# A nanobody interface with a bacterial HicA family toxin

The surface covered by the nanobody combined a helical patch of hydrophobic and basic side chains, neighbouring strands and several polar loops. It belonged to a bacterial HicA family toxin of a type II toxin-antitoxin system. All structures and changes in binding described here were predicted computationally, and none was measured.

Target sequence: MTRLAGISGRKAVRAFERAGFVASKPEGSHVTLKKPGFPMLVIPLHREVSPFLLRSQIRRAGLSEEEFLRWL

Starting nanobody sequence: QVQLVESGGGMVQPGGSLRLSCAASGFTLSSYDMSWVRRAPGKGPEWVSYIWFGYSLTIYADSVKGRFTISRDNAKNTLYLQMNSLKPEDTALYYCARNPGWIDDPGVYWGQGTQVTVSS

Predicted structure:
């Protein structure tokens, strides 16, 4: 069972903001987030974001899943 | 109405290649994030690859990274999965999936799947 299930795109964006990323205005159905020294993140504003996608973005952010969940 | 039809599966020996196709109708494929998902015997669904619309970004499961490539052809409204260096562990029913476009979209749409069998 994944602890990343049931997370909305908006909640994910908020968690990444709390981790120091700066979110852009939404571009259609996606938000980009940037932090110096890290790759850009791209988060879809879905009601439930795939845990597969979230894990990829968490990894790009230099976070563990535990660290990401702390910021929710 | 939204329809996704997968094809291109079959039997192949280890080390071989296959290219899966997903013909989309009822929507413009290039306006949605798209995925490939597989279901191996005795296992639950496993997300294999994801492609964002509007960005040059793709992601892959660790188990297929470097061997599989997701792509799309907008003129044909078709999504592809190029599978190289196939292993017996890749044996599964492969589904094409359209991810939701907006926060209130009713959810993921799936095709019927195409079987990939990798054995000697």

Residues were numbered sequentially along each chain, without an antibody numbering scheme. In the starting design, binder W47, Y50 and I59 gathered around target F52, while binder D33 and the aromatic residues of CDR2 faced the strands carrying target H30 and V42. The CDR3 backbone formed hydrogen bonds to target S29, H46 and R47. Each nanobody mutant was made from the running best and compared with it.

## CDR loops around target H30 and R10

The first mutant combined D33I with I103D, and its predicted affinity was far lower than that of the starting design. Binder D33 had formed a hydrogen bond to target H30, whereas I103 had only grazed target R10, L45 and R47. The mutant could not be placed reliably. An isoleucine side chain cannot hydrogen-bond, which offered one plausible cause, but the mutations were not separated.

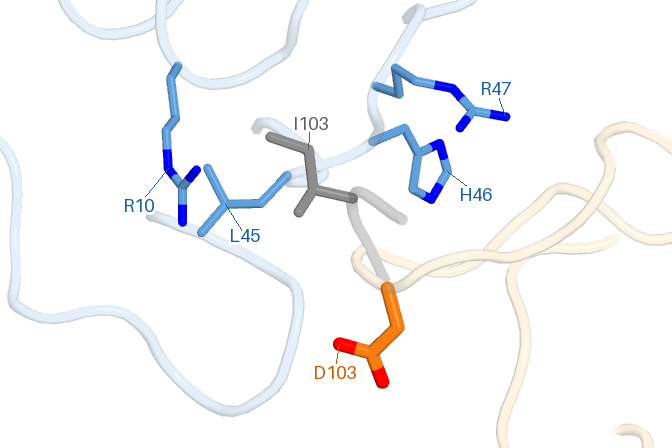
I103D laid onto the earlier pose, with the old side chain gray, the new one orange and target R10, L45, H46 and R47 blue. These views use one predicted model apiece and draw its polar contacts as dashes; the description keeps to bonds found in a majority of the models.

W52F, F53S and P100G together also lowered predicted affinity sharply. Binder W52 had lain against target H30, V42, L53 and Q57 and hydrogen-bonded to the V42 backbone, while binder F53 and P100 had rested on target H30 and H46, respectively. No dependable pose emerged. Shrinking all three side chains may have removed too much packing or loosened CDR3.

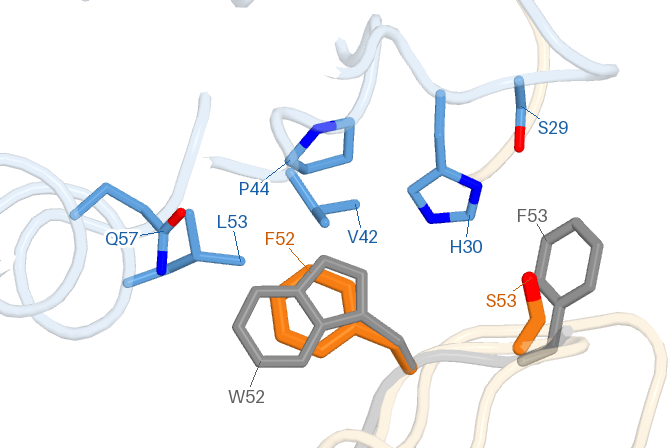
W52F and F53S laid onto the earlier pose, near target H30, V42, L53 and Q57.

With W52V, N99H and I103E, predicted affinity was far higher, and this mutant became the running best. V52 gave up the tryptophan's hydrogen bond and only brushed target H30, V42 and L53. H99, like the asparagine before it, made little contact. E103, however, packed against target R10 and formed a salt bridge with it, and binder Y50 gained contact with target S50. The new charge pair was a likely contributor, although the smaller residue at 52 may also have let the nanobody settle differently.

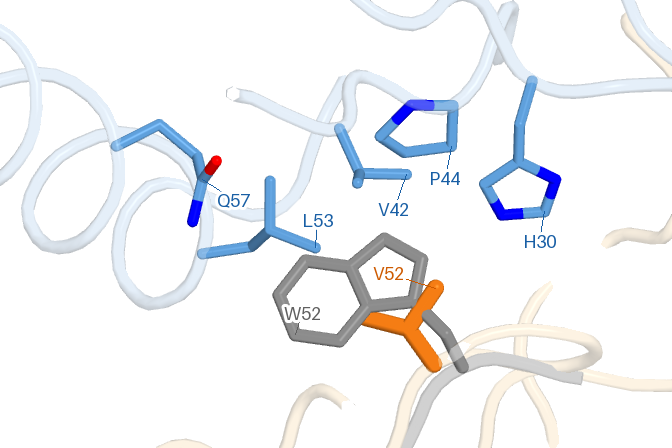
W52V beside target H30, V42, P44, L53 and Q57.

Pairing Y55G with E103D gave a far lower predicted affinity. Binder Y55 had covered target H30, T32 and V42, and E103 had engaged target R10, but neither replacement kept a stable contact. Aspartate retains the charge of glutamate but is one methylene shorter, so reach probably mattered at 103. Glycine may also have made CDR2 more flexible.

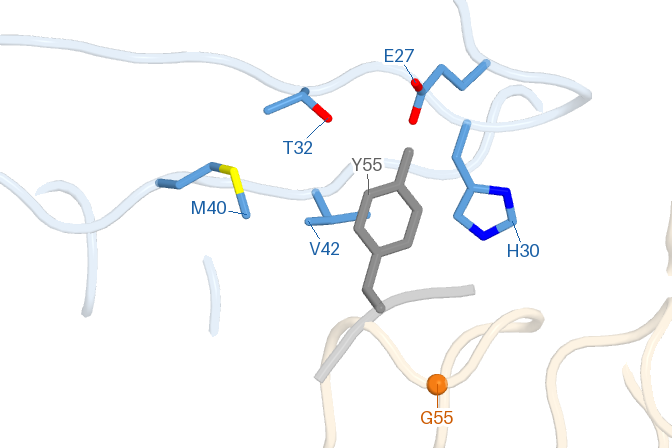
Y55G beside target E27, H30, T32, M40 and V42.

On its own, E103S lowered predicted affinity. The salt bridge and packing with target R10 disappeared, and serine found no lasting partner. This single mutation supported a contribution from the glutamate, presumably because a short, neutral side chain could neither pair with the arginine nor lie against it.

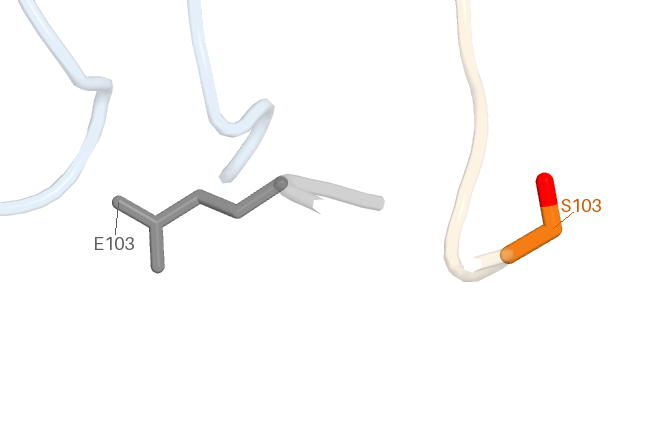
E103S, with the previous binder laid onto the new pose and no target residue drawn.

## The strand face and adjoining surfaces

Predicted affinity was lower for the mutant carrying Y55F and G101D. F55 covered target H30, T32 and V42 as tyrosine had, and D101 kept the backbone hydrogen bond to target S29. The contacts therefore did not explain the loss.

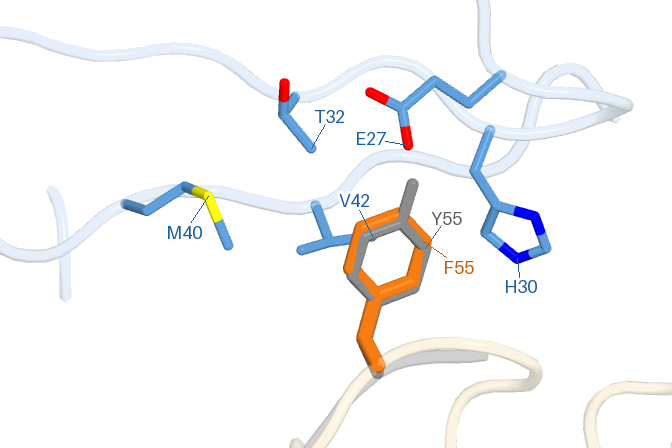
Y55F with target E27, H30, T32, M40 and V42.

Y55N with W102S left predicted affinity essentially unchanged, and the running best was retained. N55 lost the tyrosine's hold on the target strands. Binder W102 had leaned on target G28 and S29, whereas S102 only skimmed target L45. Either both rings were dispensable, or a gain at one position offset a loss at the other.

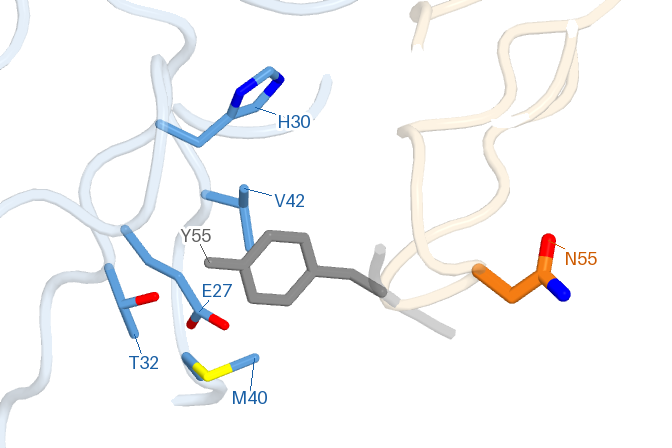
Y55N near target E27, H30, T32, M40 and V42.

The combination of Y55L, I59Y and H99Q had a much lower predicted affinity. Beforehand, binder Y55 had covered the strands, I59 had fitted against target F52, L53 and S56, and H99 had lightly touched target H46 and S50. The new binding position was uncertain. Tyrosine may have been too bulky for the helical site, but its effect was not isolated.

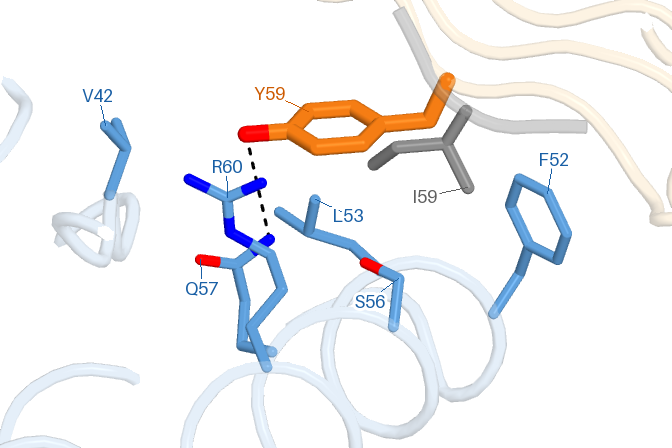
I59Y laid onto the earlier pose, near target F52, L53, S56, Q57 and R60.

F53S alone raised predicted affinity and was carried forward. The phenylalanine had packed against target H30, which serine scarcely reached, so no added contact accounted for the gain. A small polar residue may have been easier to accommodate beside a histidine already engaged by binder D33 and Y55. The result also suggested that F53S had not caused the earlier loss alongside W52F and P100G, although the background differed.

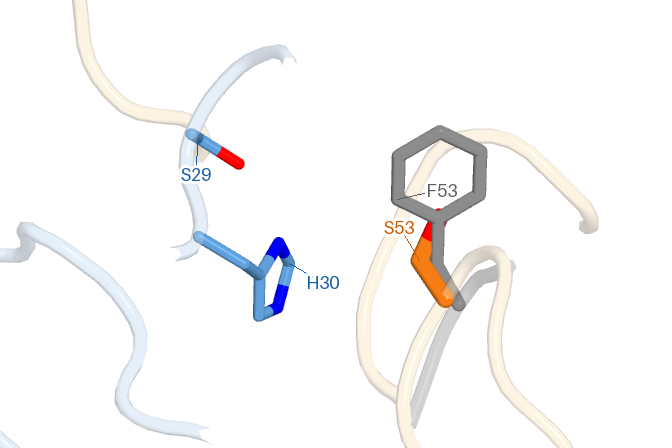
F53S beside target S29 and H30.

Predicted affinity fell steeply when D33L was combined with V52W. Binder D33 had hydrogen-bonded to target H30, and V52 had sat loosely by target H30, V42 and L53. The mutant yielded no trustworthy complex. Tryptophan had been accommodated in the starting design, and both mutants with a hydrophobic residue at 33 fared badly. This cast suspicion on the lost hydrogen bond without excluding crowding at 52.

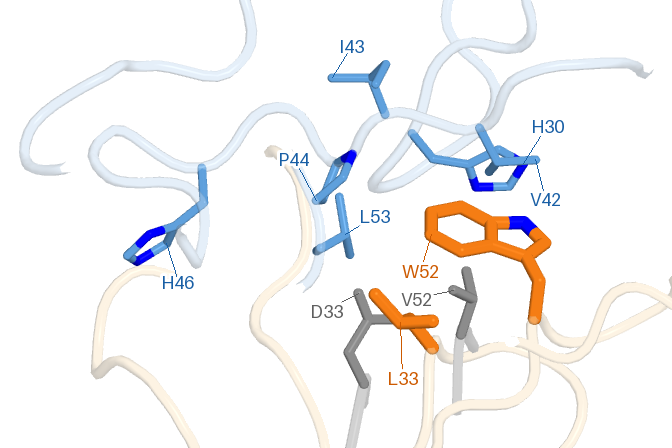
V52W and D33L among target H30, V42, P44, H46 and L53.

## The helical patch and the CDR3 edge

L57Q together with W102G gave a higher predicted affinity, and both mutations entered the running best. Binder L57 had rested on target V42, whereas the new glutamine hydrogen-bonded to target Q57 and lay against target R60. G102 exchanged the tryptophan's packing on target S29 for faint contact with target S29, L45 and H46, and binder V52 now packed against target V42. An amide plausibly suited the polar side of the helix better than leucine, though either mutation could have supplied the gain.

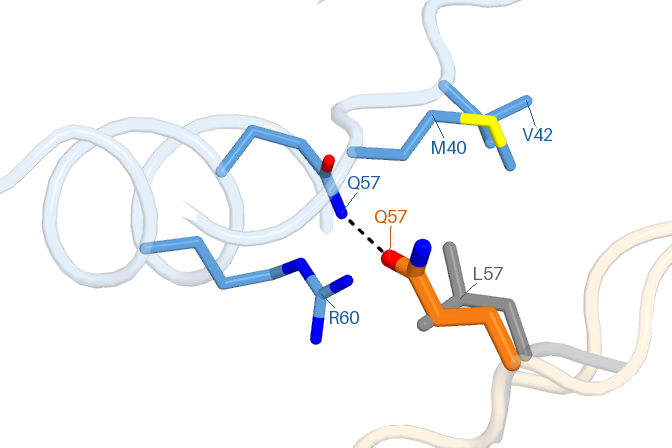
Binder L57Q beside target M40, V42, Q57 and R60.

For G101D with E103M, predicted affinity was far lower. In the running best, E103 had supplemented its packing and salt bridge at target R10 with a main-chain hydrogen bond to target L45. M103 lost these interactions and instead lay against target R47, with a backbone hydrogen bond to it. D101 still bonded to target S29, but binder V52 lost its packing on target V42. The missing charge pair probably mattered, and G101D, present in an earlier loss, may have added to the cost.

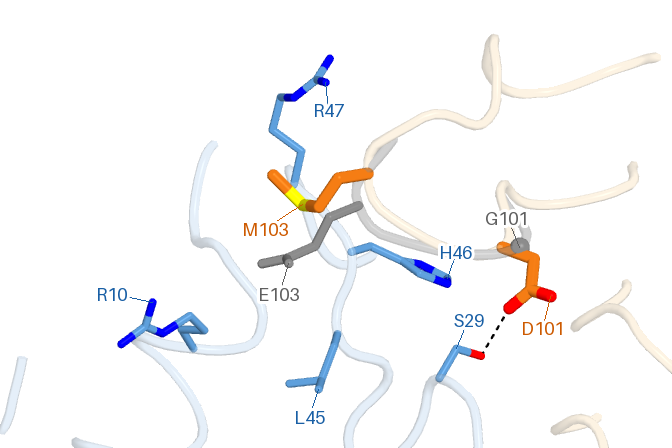
E103M and G101D among target R10, S29, L45, H46 and R47.

The single mutation I59K greatly lowered predicted affinity. Isoleucine had nestled against target F52, L53 and S56, and the lysine mutant had no well-defined placement. A positive charge was probably ill suited to this largely hydrophobic patch, particularly with target R59 and R60 on the same helix.

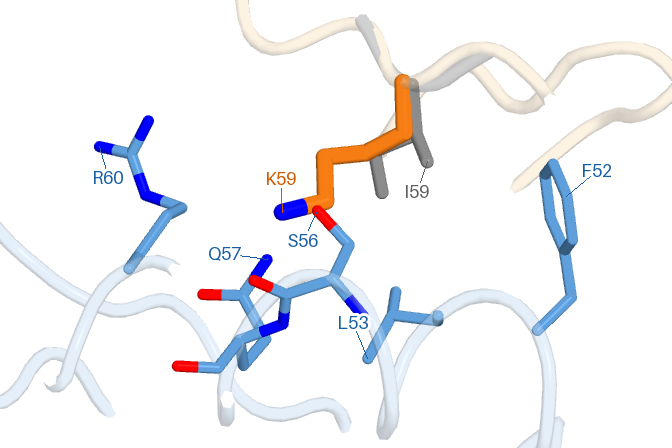
I59K laid onto the earlier pose, near target F52, L53, S56, Q57 and R60.

E103W made little difference to predicted affinity and was not carried forward. Tryptophan gave up the salt bridge to target R10 but spread across target S8, R10, L45, H46 and R47, with a backbone hydrogen bond to R47. Broad packing apparently compensated for the charge pair, which the smaller replacements may have been unable to do.

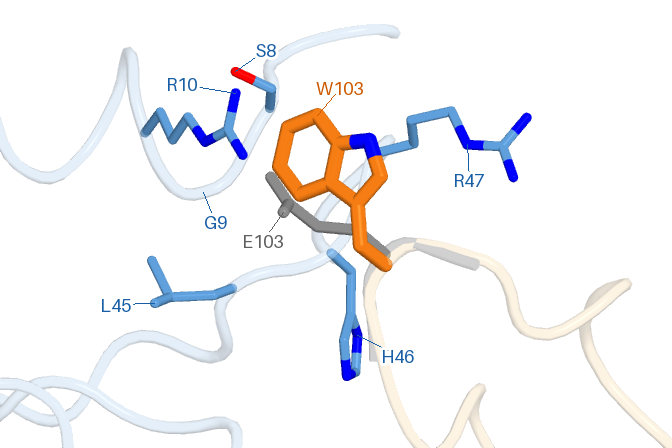
E103W with target S8, G9, R10, L45, H46 and R47.

Y50M resulted in a far lower predicted affinity. The binder's tyrosine had bridged target S50, F52 and L53, and the complex could not be modelled with confidence once it was replaced. Because methionine is also hydrophobic, the loss suggested that the shape and rigidity of the ring, or perhaps its hydroxyl, were important.

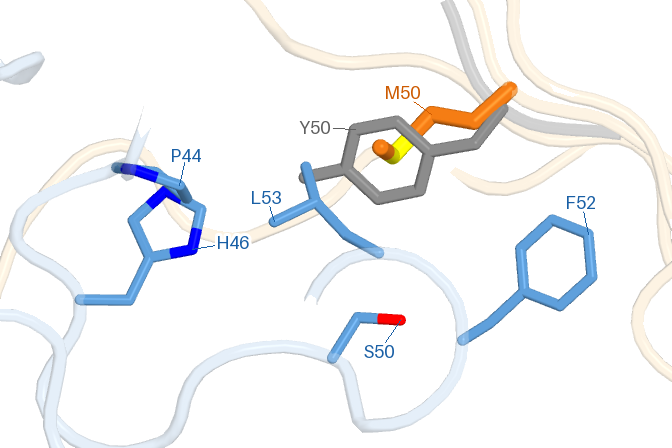
Y50M laid onto the earlier pose, near target P44, H46, S50, F52 and L53.

Predicted affinity was also far lower with V52D and Q57L. Binder V52 had contacted target V42, and binder Q57 had engaged target Q57 and R60. No reliable structure showed what replaced these contacts. Leucine at 57 had been tolerated in earlier designs, so a charge beside the hydrophobic target V42 seemed the likelier cause, possibly compounded by the lost glutamine hydrogen bond.

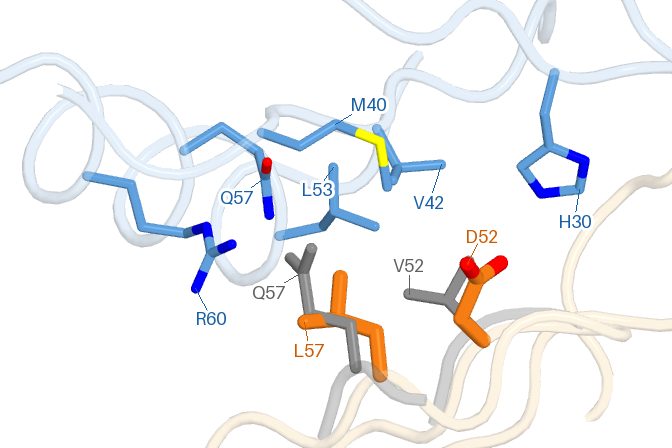
Binder Q57L and V52D laid onto the earlier pose, near target H30, V42, L53, Q57 and R60.

## The interface as a whole

The best design overall carried W52V, F53S, L57Q, N99H, W102G and I103E. Its interface was modelled with confidence, and its predicted affinity was far higher than that of the starting design.

Final nanobody sequence: QVQLVESGGGMVQPGGSLRLSCAASGFTLSSYDMSWVRRAPGKGPEWVSYIVSGYSQTIYADSVKGRFTISRDNAKNTLYLQMNSLKPEDTALYYCARHPGGEDDPGVYWGQGTQVTVSS

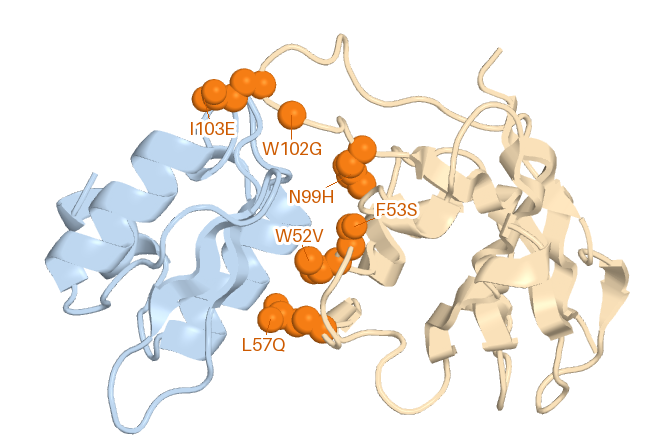
The final complex, with the target pale blue, the binder pale orange and side chains that differ from the start as orange spheres.

The predictions favored a hydrophobic centre on target F52 and L53, built from an aromatic binder Y50 and a compact, aliphatic I59. Single mutations at these positions gave the clearest large losses. Binder W47 and A61 also contacted target F52, and binder D62 paired with target R59, but none was varied. Near target R10, binder position 103 was best served by a glutamate long enough to form a salt bridge, or about equally by a broadly packing tryptophan. At binder position 53, serine was preferred to phenylalanine.

Less directly, the combined mutations favored binder D33 as a hydrogen-bond partner for target H30, a small hydrophobic V52 against target V42, and glutamine at 57 facing target Q57. They also supported keeping binder P100 and G101, whose backbone bonded to the target loops, whereas large rings at 55 and 102 were not clearly required. The predictions argued against lysine at binder position 59, methionine at 50 and short side chains at 103, and more tentatively against hydrophobic residues at 33, a bulky ring at 59 and aspartate at 52 or 101.